The target is immunity protein 7 of a polymorphic toxin system from Actinomycetes. The site is mostly a helical surface, where small and hydrophobic residues lie among acidic ones, together with a neighboring strand whose backbone is open to hydrogen bonding.

Target sequence: MFEYHGWVTVQHSASDESDAQLEGAYRAAEDIVRSLMSGRGLADIRIVNGVAQVHLAGFLNRRGCEGEEVIDSFCGIGTVAPGSYGMMYIRDDEDRSGLGNEFQVLVMRQGVTAVVRDTHLSPCIPMIEDDF

The binder is a nanobody, which starts as: EVQLVESGGGVVQPGGSLRLSCAASGFTISDYGMSWVRQAPGKGPEWVSWISARGSKTFYADSVKGRFTISRDNSKNTLYLQMNSLRPEDTALYYCARDEIYYEGEPSVYSSQGTLVTVSS

Computed backbone of the complex, before any changes:
């Protein structure tokens, strides 16, 4: 199982740029998001209270090509719209590093993504600790 | 160390073509989304094109759609920008960028000098 839940506030910069630059950044992010809409997950971009918002969610059988494209697309939004911020929780129960019972969080700030371990929903399946 | 080295710039007349290259070292280019960015004299950076990590999806700024093509060669760890029908407004310093994703909360620092493209009569 590969699951993901995320959002991005799309911005060209931390402050307003020209209208043309802001429009260009939004259209590039929109193109990326629309390219995910043919997949099995949810991908949406819309204006909410005057702000461009991206929403990503899915629950795939495996990470596979589609899961990789979702992660790449999240990072790509940060590159094409370098004022953007957001986060995406991901879990891969087949994780090769043994993190199958943990969420990782992709945290975007000013278009740069850091991968951190989640401290709120992990472990996903509660573990019983025994003193042996 | 992550490094990106651009080449293939030069002086060309309007309507001409150039092919830019970006050789990557310190990482595998197919694992990341990659971009071309340009900076014209006296202007801020302008994103030009993006290619997905798997190379299945490409996107372009409206100003270059239909004229520029981004591609990669994974065997050479190299990104390309084919630029056709060049115009004077395409004159800029062109550089490539990797999508920035980092573990452990520390950013990787890489250097890029870019390659100059001048389109003039």
């Amino acid at each position: 199982m590969f699951e993901y839940h995320g959002w991005v506030t799309v911005q060209h910069s931390a402050s307003d740029e020209s209208d043309a630059q802001l429009e260009g950044a939004y259209r590039a992010a929109e193109d990326i998001v629309r390219s995910l809409m043919s997949g099995r997950g949810l991908a949406d971009i819309r204006i909410v209270n005057g702000v461009a918002q991206v929403h990503l969610a899915g629950f795939l059988n495996r990470r596979g090509c589609e899961g990789e494209e979702v992660i790449d697309s999240f990072c790509g939004i940060g590159t094409v719209a370098p004022g953007s911020y957001g986060m995406m929780y991901i879990r891969d129960d087949e994780d090769r590093s043994g993190l199958g019972n943990e969420f990782q969080v992709l945290v975007m700030r000013q278009g740069v993504t850091a991968v951190v371990r989640d401290t709120h929903l992990s472990p996903c399946i509660p573990m019983i600790e025994d003193d042996f | 160390e992550v490094q990106l080295v651009e080449s293939g710039g030069g002086v060309v007349q309007p309507g001409g073509s150039l092919r830019l290259s970006c050789a990557a070292s310190g990482f595998t280019i197919s694992d990341y989304g990659m971009s071309w960015v340009r900076q014209a004299p006296g202007k801020g950076p302008e994103w030009v094109s993006w290619i997905s990590a798997r190379g299945s999806k490409t996107f372009y700024a409206d100003s270059v759609k239909g004229r520029f093509t981004i591609s990669r060669d994974n065997s050479k760890n190299t990104l390309y920008l084919q630029m056709n029908s060049l115009r004077p407004e395409d004159t800029a310093l062109y550089y490539c960028a990797r999508d920035e994703i980092y573990y452990e909360g520390e950013p990787s620092v890489y250097s890029s000098q870019g390659t100059l493209v001048t389109v003039s009569s």

Every structure and outcome here comes from a prediction model, and none has been measured. Residues are numbered sequentially along each chain, not by an antibody scheme.

The nanobody's CDR2 loop and nearby framework cover the helices, while CDR3 runs alongside the strand. Each mutant is made from the best design so far, the working design, and compared with it.

What does Y102I do in CDR3? The tyrosine rests against target V112, and its backbone pairs with those of target T113 and V115. Predicted affinity is lower, and Y102 stays. The model cannot place this mutant with confidence, so there are no reliable contacts to explain the drop. One possibility is that a side chain branching right beside the backbone fits awkwardly here.

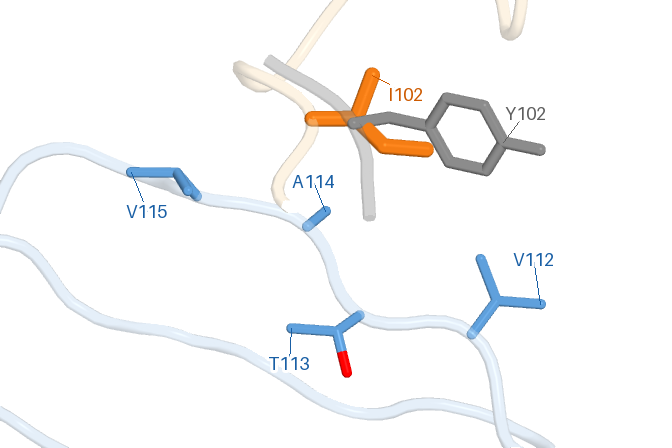
Y102I beside target V112, T113, A114 and V115, with the old side chain in gray, the new one in orange and target residues in blue. These views use one predicted model apiece and draw its polar contacts as dashes; only those that persist from model to model count as bonds in the text.

How about A53S in CDR2, where the alanine's methyl group sits against target D72? By the model, this mutant is more likely to bind, and it becomes the working design. Serine hydrogen bonds to D72 through both its side chain and its backbone. Elsewhere, binder I101 reaches target L106, while binder W50 and D99 give up some contacts. The gain may come from removing a nonpolar group from beside a carboxylate as much as from the new bonds.

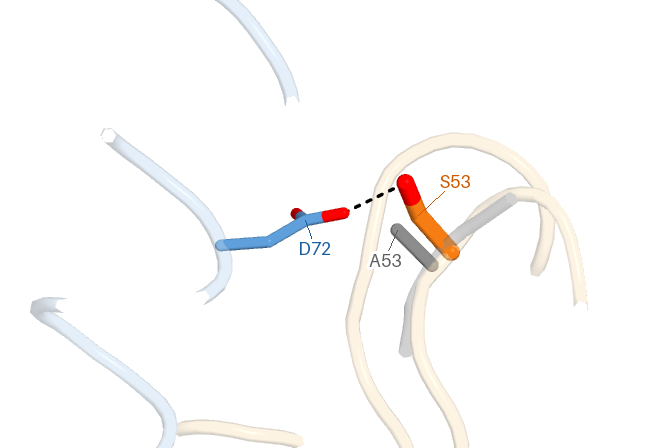
A53S next to target D72.

Next door, binder S52 only grazes target D72, so what happens with the bulkier S52I? Predicted affinity rises, and the substitution is carried forward. Isoleucine lies against both E69 and D72 of the target, and binder W50 regains contact with target I32. Acidic side chains have hydrocarbon stems, and filling the space beside them probably outweighs the hydrogen bonds lost at binder S53, S56 and K57.

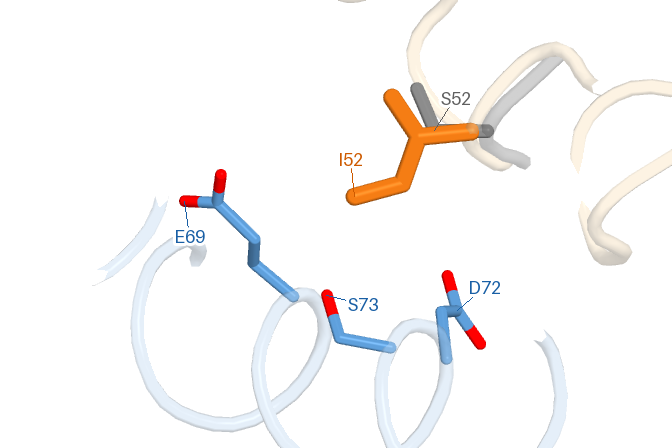
S52I with target E69, D72 and S73.

What comes of K57L? This lysine forms a salt bridge with target E69, leans on E69 and target S35, and hydrogen bonds to the S35 backbone. The model rates the mutant far less likely to bind, so K57 remains. No dependable arrangement of the complex emerges. Leucine's side chain can supply neither the charge nor the hydrogen bond, which is the likely cost.

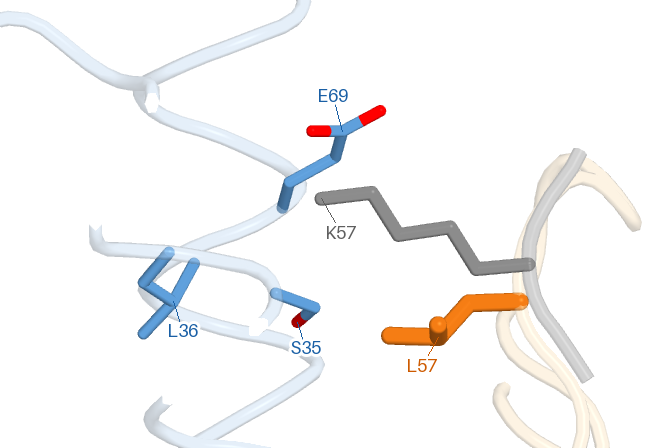
K57L near target S35, L36 and E69.

How does D99W fare at the start of CDR3, where the aspartate hydrogen bonds to target T79? Predicted affinity falls steeply, and the working design keeps D99. Tryptophan spreads over target D72, G76 and T79, but binder I52 loses touch with D72, binder R54 loses its salt bridge to target E68, and binder E100 no longer pairs with the target T113 backbone. The large ring seems to make its contacts at the expense of the surrounding interface.

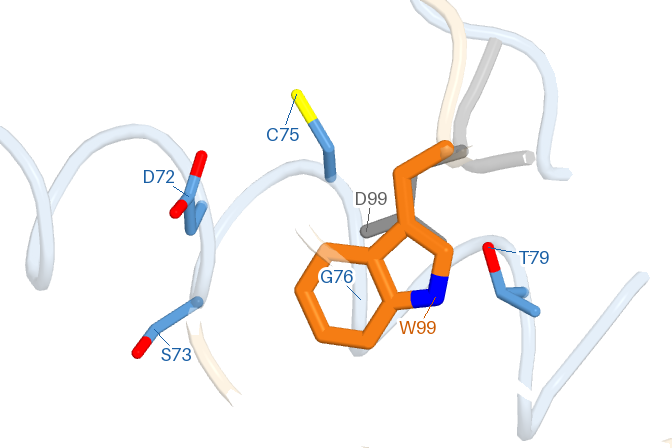
D99W among target D72, S73, C75, G76 and T79.

What if Y102E puts an acid in place of the tyrosine that covers target V112 and pairs with the strand? Predicted affinity is essentially unchanged, and the substitution is not adopted. Glutamate touches target V112 and A114 and keeps the backbone bonds to T113 and V115, although binder E100 and I101 lose contacts with T113. The aromatic ring appears dispensable when this position's backbone pairing survives.

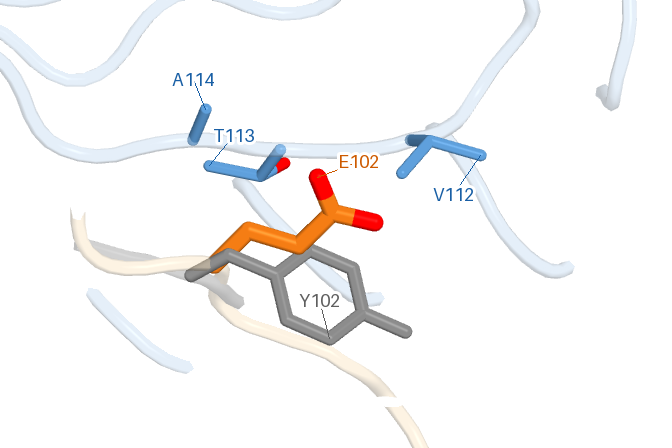
Y102E alongside target V112, T113 and A114.

The nanobody has an S35 of its own, which just brushes target T79; what does S35H change? The mutant is about as likely to bind, by the model, so the serine stays. Histidine makes fuller contact with T79, while the backbone bond between binder E100 and target T113 disappears. The two effects may cancel, or neither may matter much.

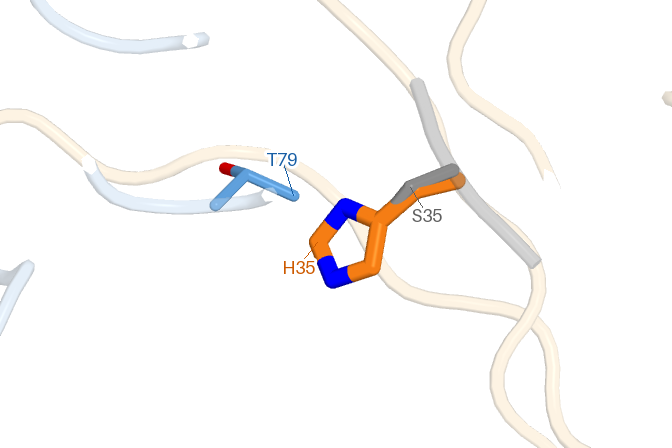
Binder S35H next to target T79.

What happens when S53G removes the hydroxyl that hydrogen bonds to target D72? Predicted affinity holds about level, and the working design retains S53. Glycine hardly reaches D72, and binder K57 and E100 also shed some contact. Since glycine does about as well as serine, the side-chain bond is unlikely to be the whole reason serine beats alanine. Losing the nonpolar methyl, or easing the loop's turn, may matter more.

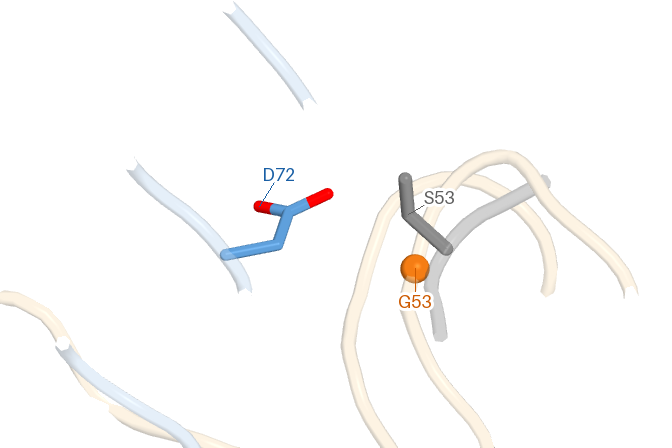
S53G beside target D72.

What is the effect of F59D, which replaces a ring lying across target D31, I32 and S35? This mutant is much less likely to bind, according to the model, and F59 is kept. Its position on the target is too uncertain to read contacts from. Aspartate would remove the hydrophobic cover over I32 and bring a negative charge close to D31, and either could account for the result.

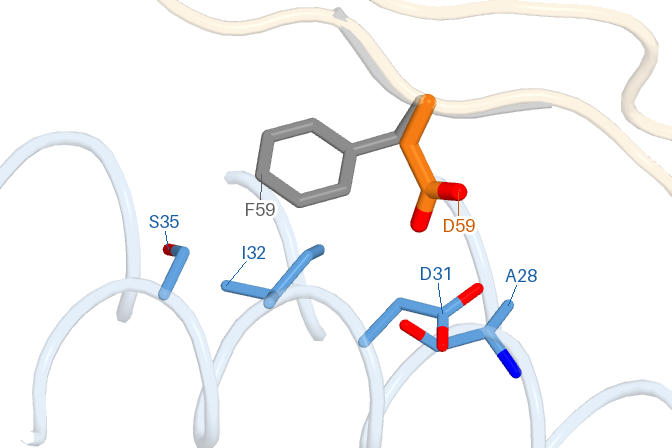
F59D laid onto the earlier design's pose, with target A28, D31, I32 and S35.

How does I52H compare with the isoleucine that nestles against target E69 and D72? It lowers predicted affinity, leaving I52 in place. Histidine still meets E69 but no longer rests on D72, although the backbone of binder S53 recovers its hydrogen bond there. A flat, polar ring probably fills this space less well than an aliphatic side chain.

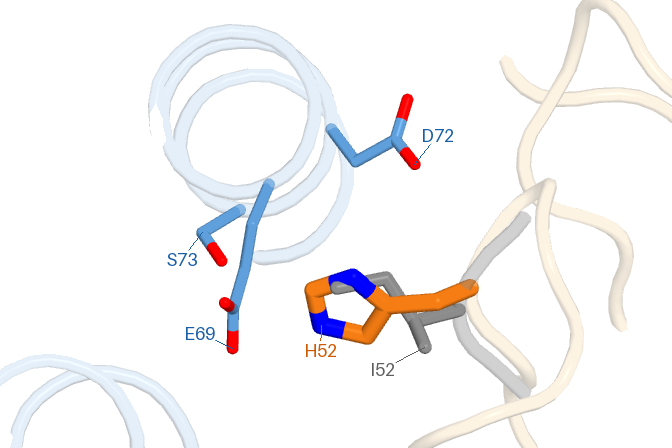
I52H with target E69, D72 and S73.

Does it matter which positive residue sits at binder position 54? R54K replaces an arginine that touches target C65 and E68 and forms a salt bridge with the latter. The model sees little difference in the likelihood of binding, and R54 stays. Lysine makes only glancing contact with target E68 and D72, so the arginine's salt bridge apparently adds little, as is common for ion pairs on a protein surface.

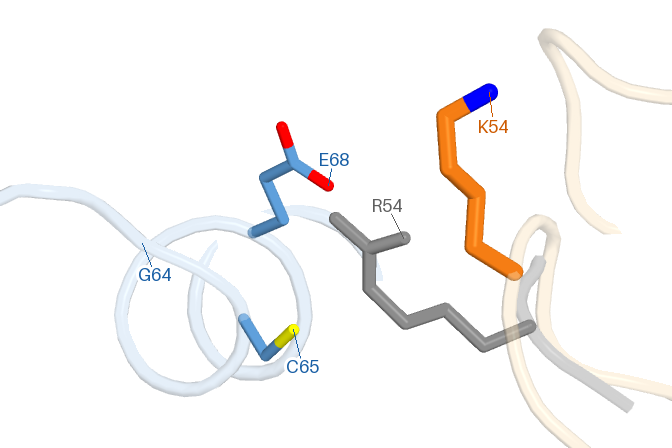
R54K near target G64, C65 and E68.

What about Y102H, a smaller ring where tyrosine lies on target V112 and pairs with the strand? Predicted affinity is much the same, so the tyrosine is retained. Histidine gives up the V112 contact but preserves the backbone bonds to target T113 and V115. Like glutamate, it suggests that this position works mainly through its backbone. Of the residues tried here, only isoleucine branches at its first side-chain carbon, which may be what sets it apart.

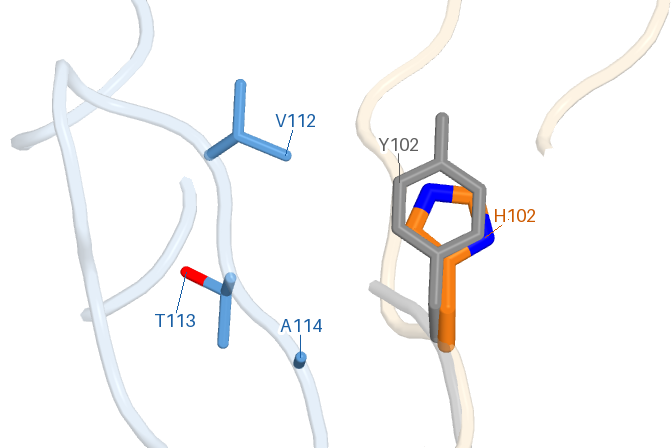
Y102H alongside target V112, T113 and A114.

What does reversing a charge with E100K do? The glutamate sits against target V112 and shares a backbone hydrogen bond with target T113. Predicted affinity is higher, and K100 joins the working design. Lysine makes the same contacts, so those do not explain the gain. Farther away, the binder S53 backbone bonds to target D72 again and binder K57 sits less snugly on target E69. The target is acidic overall, making a better match of charge a plausible reason.

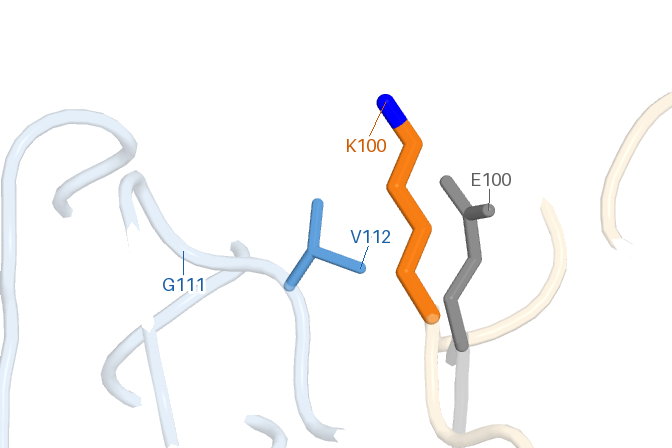
E100K beside target G111 and V112.

How does a polar but neutral residue do in K57Q? The lysine touches target S35, bonds to its backbone and pairs with the charge of target E69. Binding becomes far less likely in the model, and the substitution is dropped. Glutamine scarcely meets either residue. The backbone bond from binder S53 to target D72 also goes, as does the contact between binder D99 and target C75. Polarity alone seems no replacement for lysine's reach and charge.

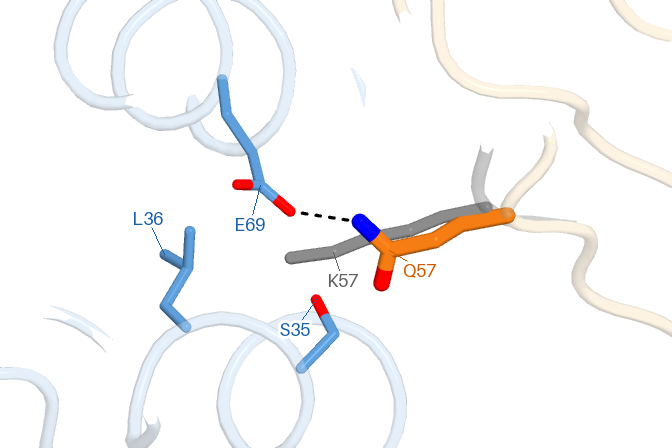
K57Q near target S35, L36 and E69.

And what if K57N puts a shorter amide in place of that same link to target S35 and E69? Predicted affinity is lower, so lysine stays again. Asparagine only skims S35, the salt bridge is gone, and binder D99 loses target C75. The contacts do not show why this costs less than glutamine, but every replacement tried points to a need for a long, positive side chain.

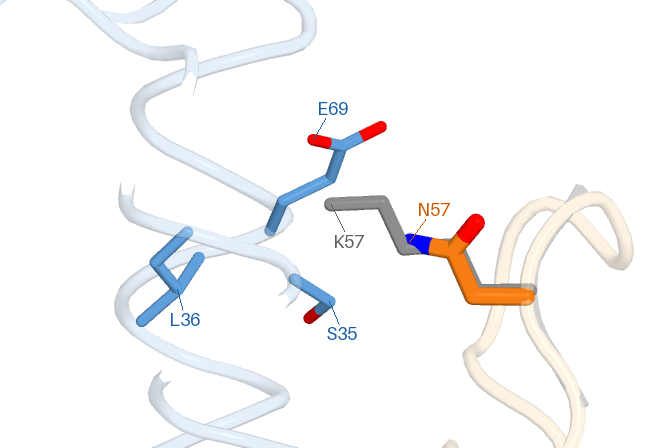
K57N with target S35, L36 and E69.

What follows from W50S, at a tryptophan that spans target I32, D72, G76 and T79? The result is a large drop in predicted affinity, and W50 remains. Serine makes only faint contact with target T79 and V80. A glycine such as G76 leaves a shallow spot on a helix that a broad ring can cover, and serine probably leaves that space empty.

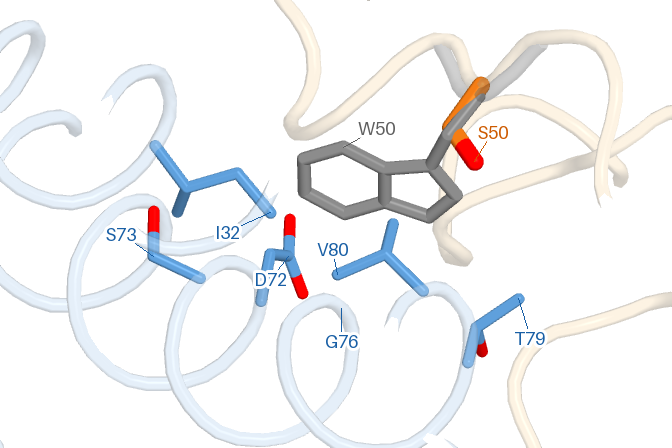
W50S facing target I32, D72, G76, T79 and V80.

Binder I52 lies against two acids, target E69 and D72, so how does I52K turn out? By the model, it is far less likely to bind, and the isoleucine is kept. Lysine does form a salt bridge with E69, along with hydrogen bonds to target S35 and S73. But the D72 contact is lost, binder K57 lets go of target S35, and binder R54 leaves target C65. The new lysine appears to compete with K57 for the same partners.

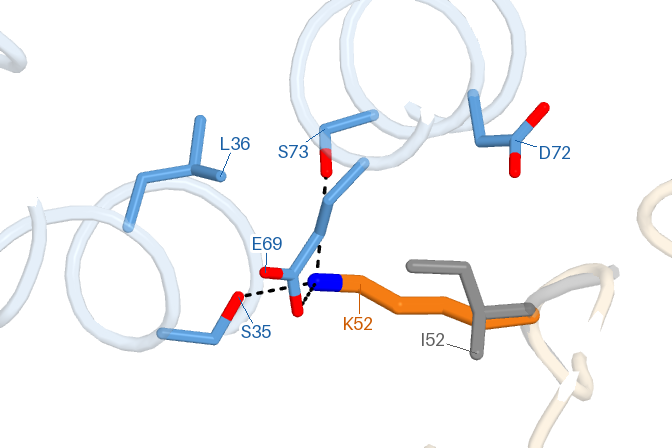
I52K among target S35, L36, E69, D72 and S73.

What does a larger hydrophobic residue do in I101W, where isoleucine fits against target C75, T113 and V115? Predicted affinity goes down, and I101 stays. Tryptophan touches the same residues, and binder E104 gains a contact with target V116, so the contacts alone do not account for the loss. The rigid ring may simply fit this spot less comfortably.

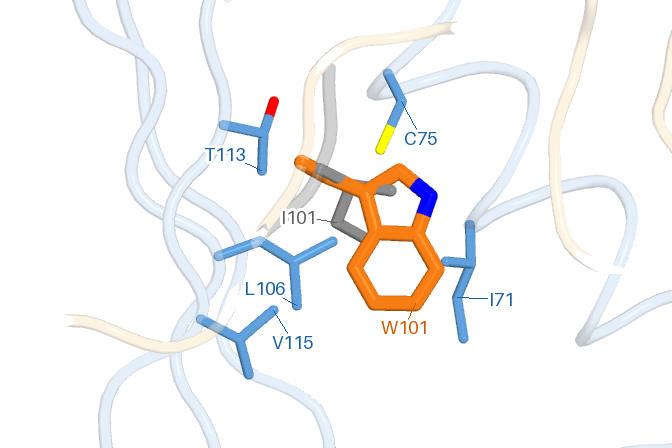
I101W with target I71, C75, L106, T113 and V115.

The best design overall carries S52I/A53S/E100K. Its interface is modelled with confidence, and its predicted affinity is far higher than that of the starting nanobody.

Final sequence: EVQLVESGGGVVQPGGSLRLSCAASGFTISDYGMSWVRQAPGKGPEWVSWIISRGSKTFYADSVKGRFTISRDNSKNTLYLQMNSLRPEDTALYYCARDKIYYEGEPSVYSSQGTLVTVSS

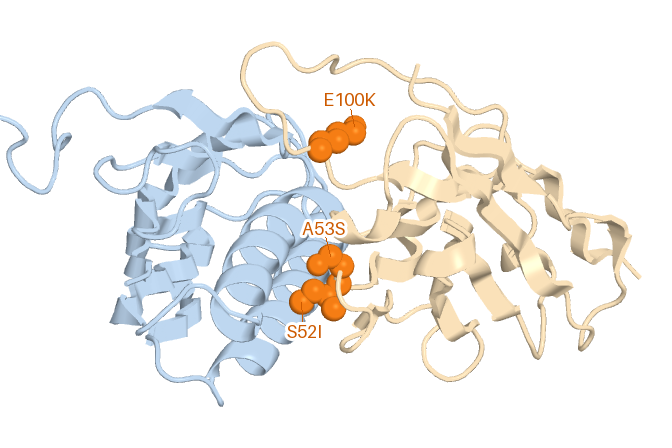
The whole final complex, with the target in pale blue, the binder in pale orange and the S52I/A53S/E100K side chains as orange spheres.

On the target's helices, the predictions favor broad aromatic side chains at binder W50 and F59, an aliphatic one at I52, and a lysine at 57 that reaches target S35 and E69. Binder position 53 does better with serine than alanine and also accepts glycine, while 54 takes arginine or lysine. Binder W47 on target A28 and V80, and the salt bridges from binder D62 to target R27 and binder K65 to target D31, are present in both the starting and final designs, though no mutant tests them.

In CDR3, the predictions favor aspartate at 99, lysine at 100 and isoleucine at 101, with the backbones of 100 and 102 paired to the target's strand. Tyrosine, glutamate and histidine all serve at 102. The changes to avoid are isoleucine at 102, tryptophan at 99 or 101, a small polar residue at 50 or 59, a neutral one at 57, and histidine or lysine at 52. Even on this acidic target, an added positive charge can lower predicted affinity when it disturbs contacts the binder already makes.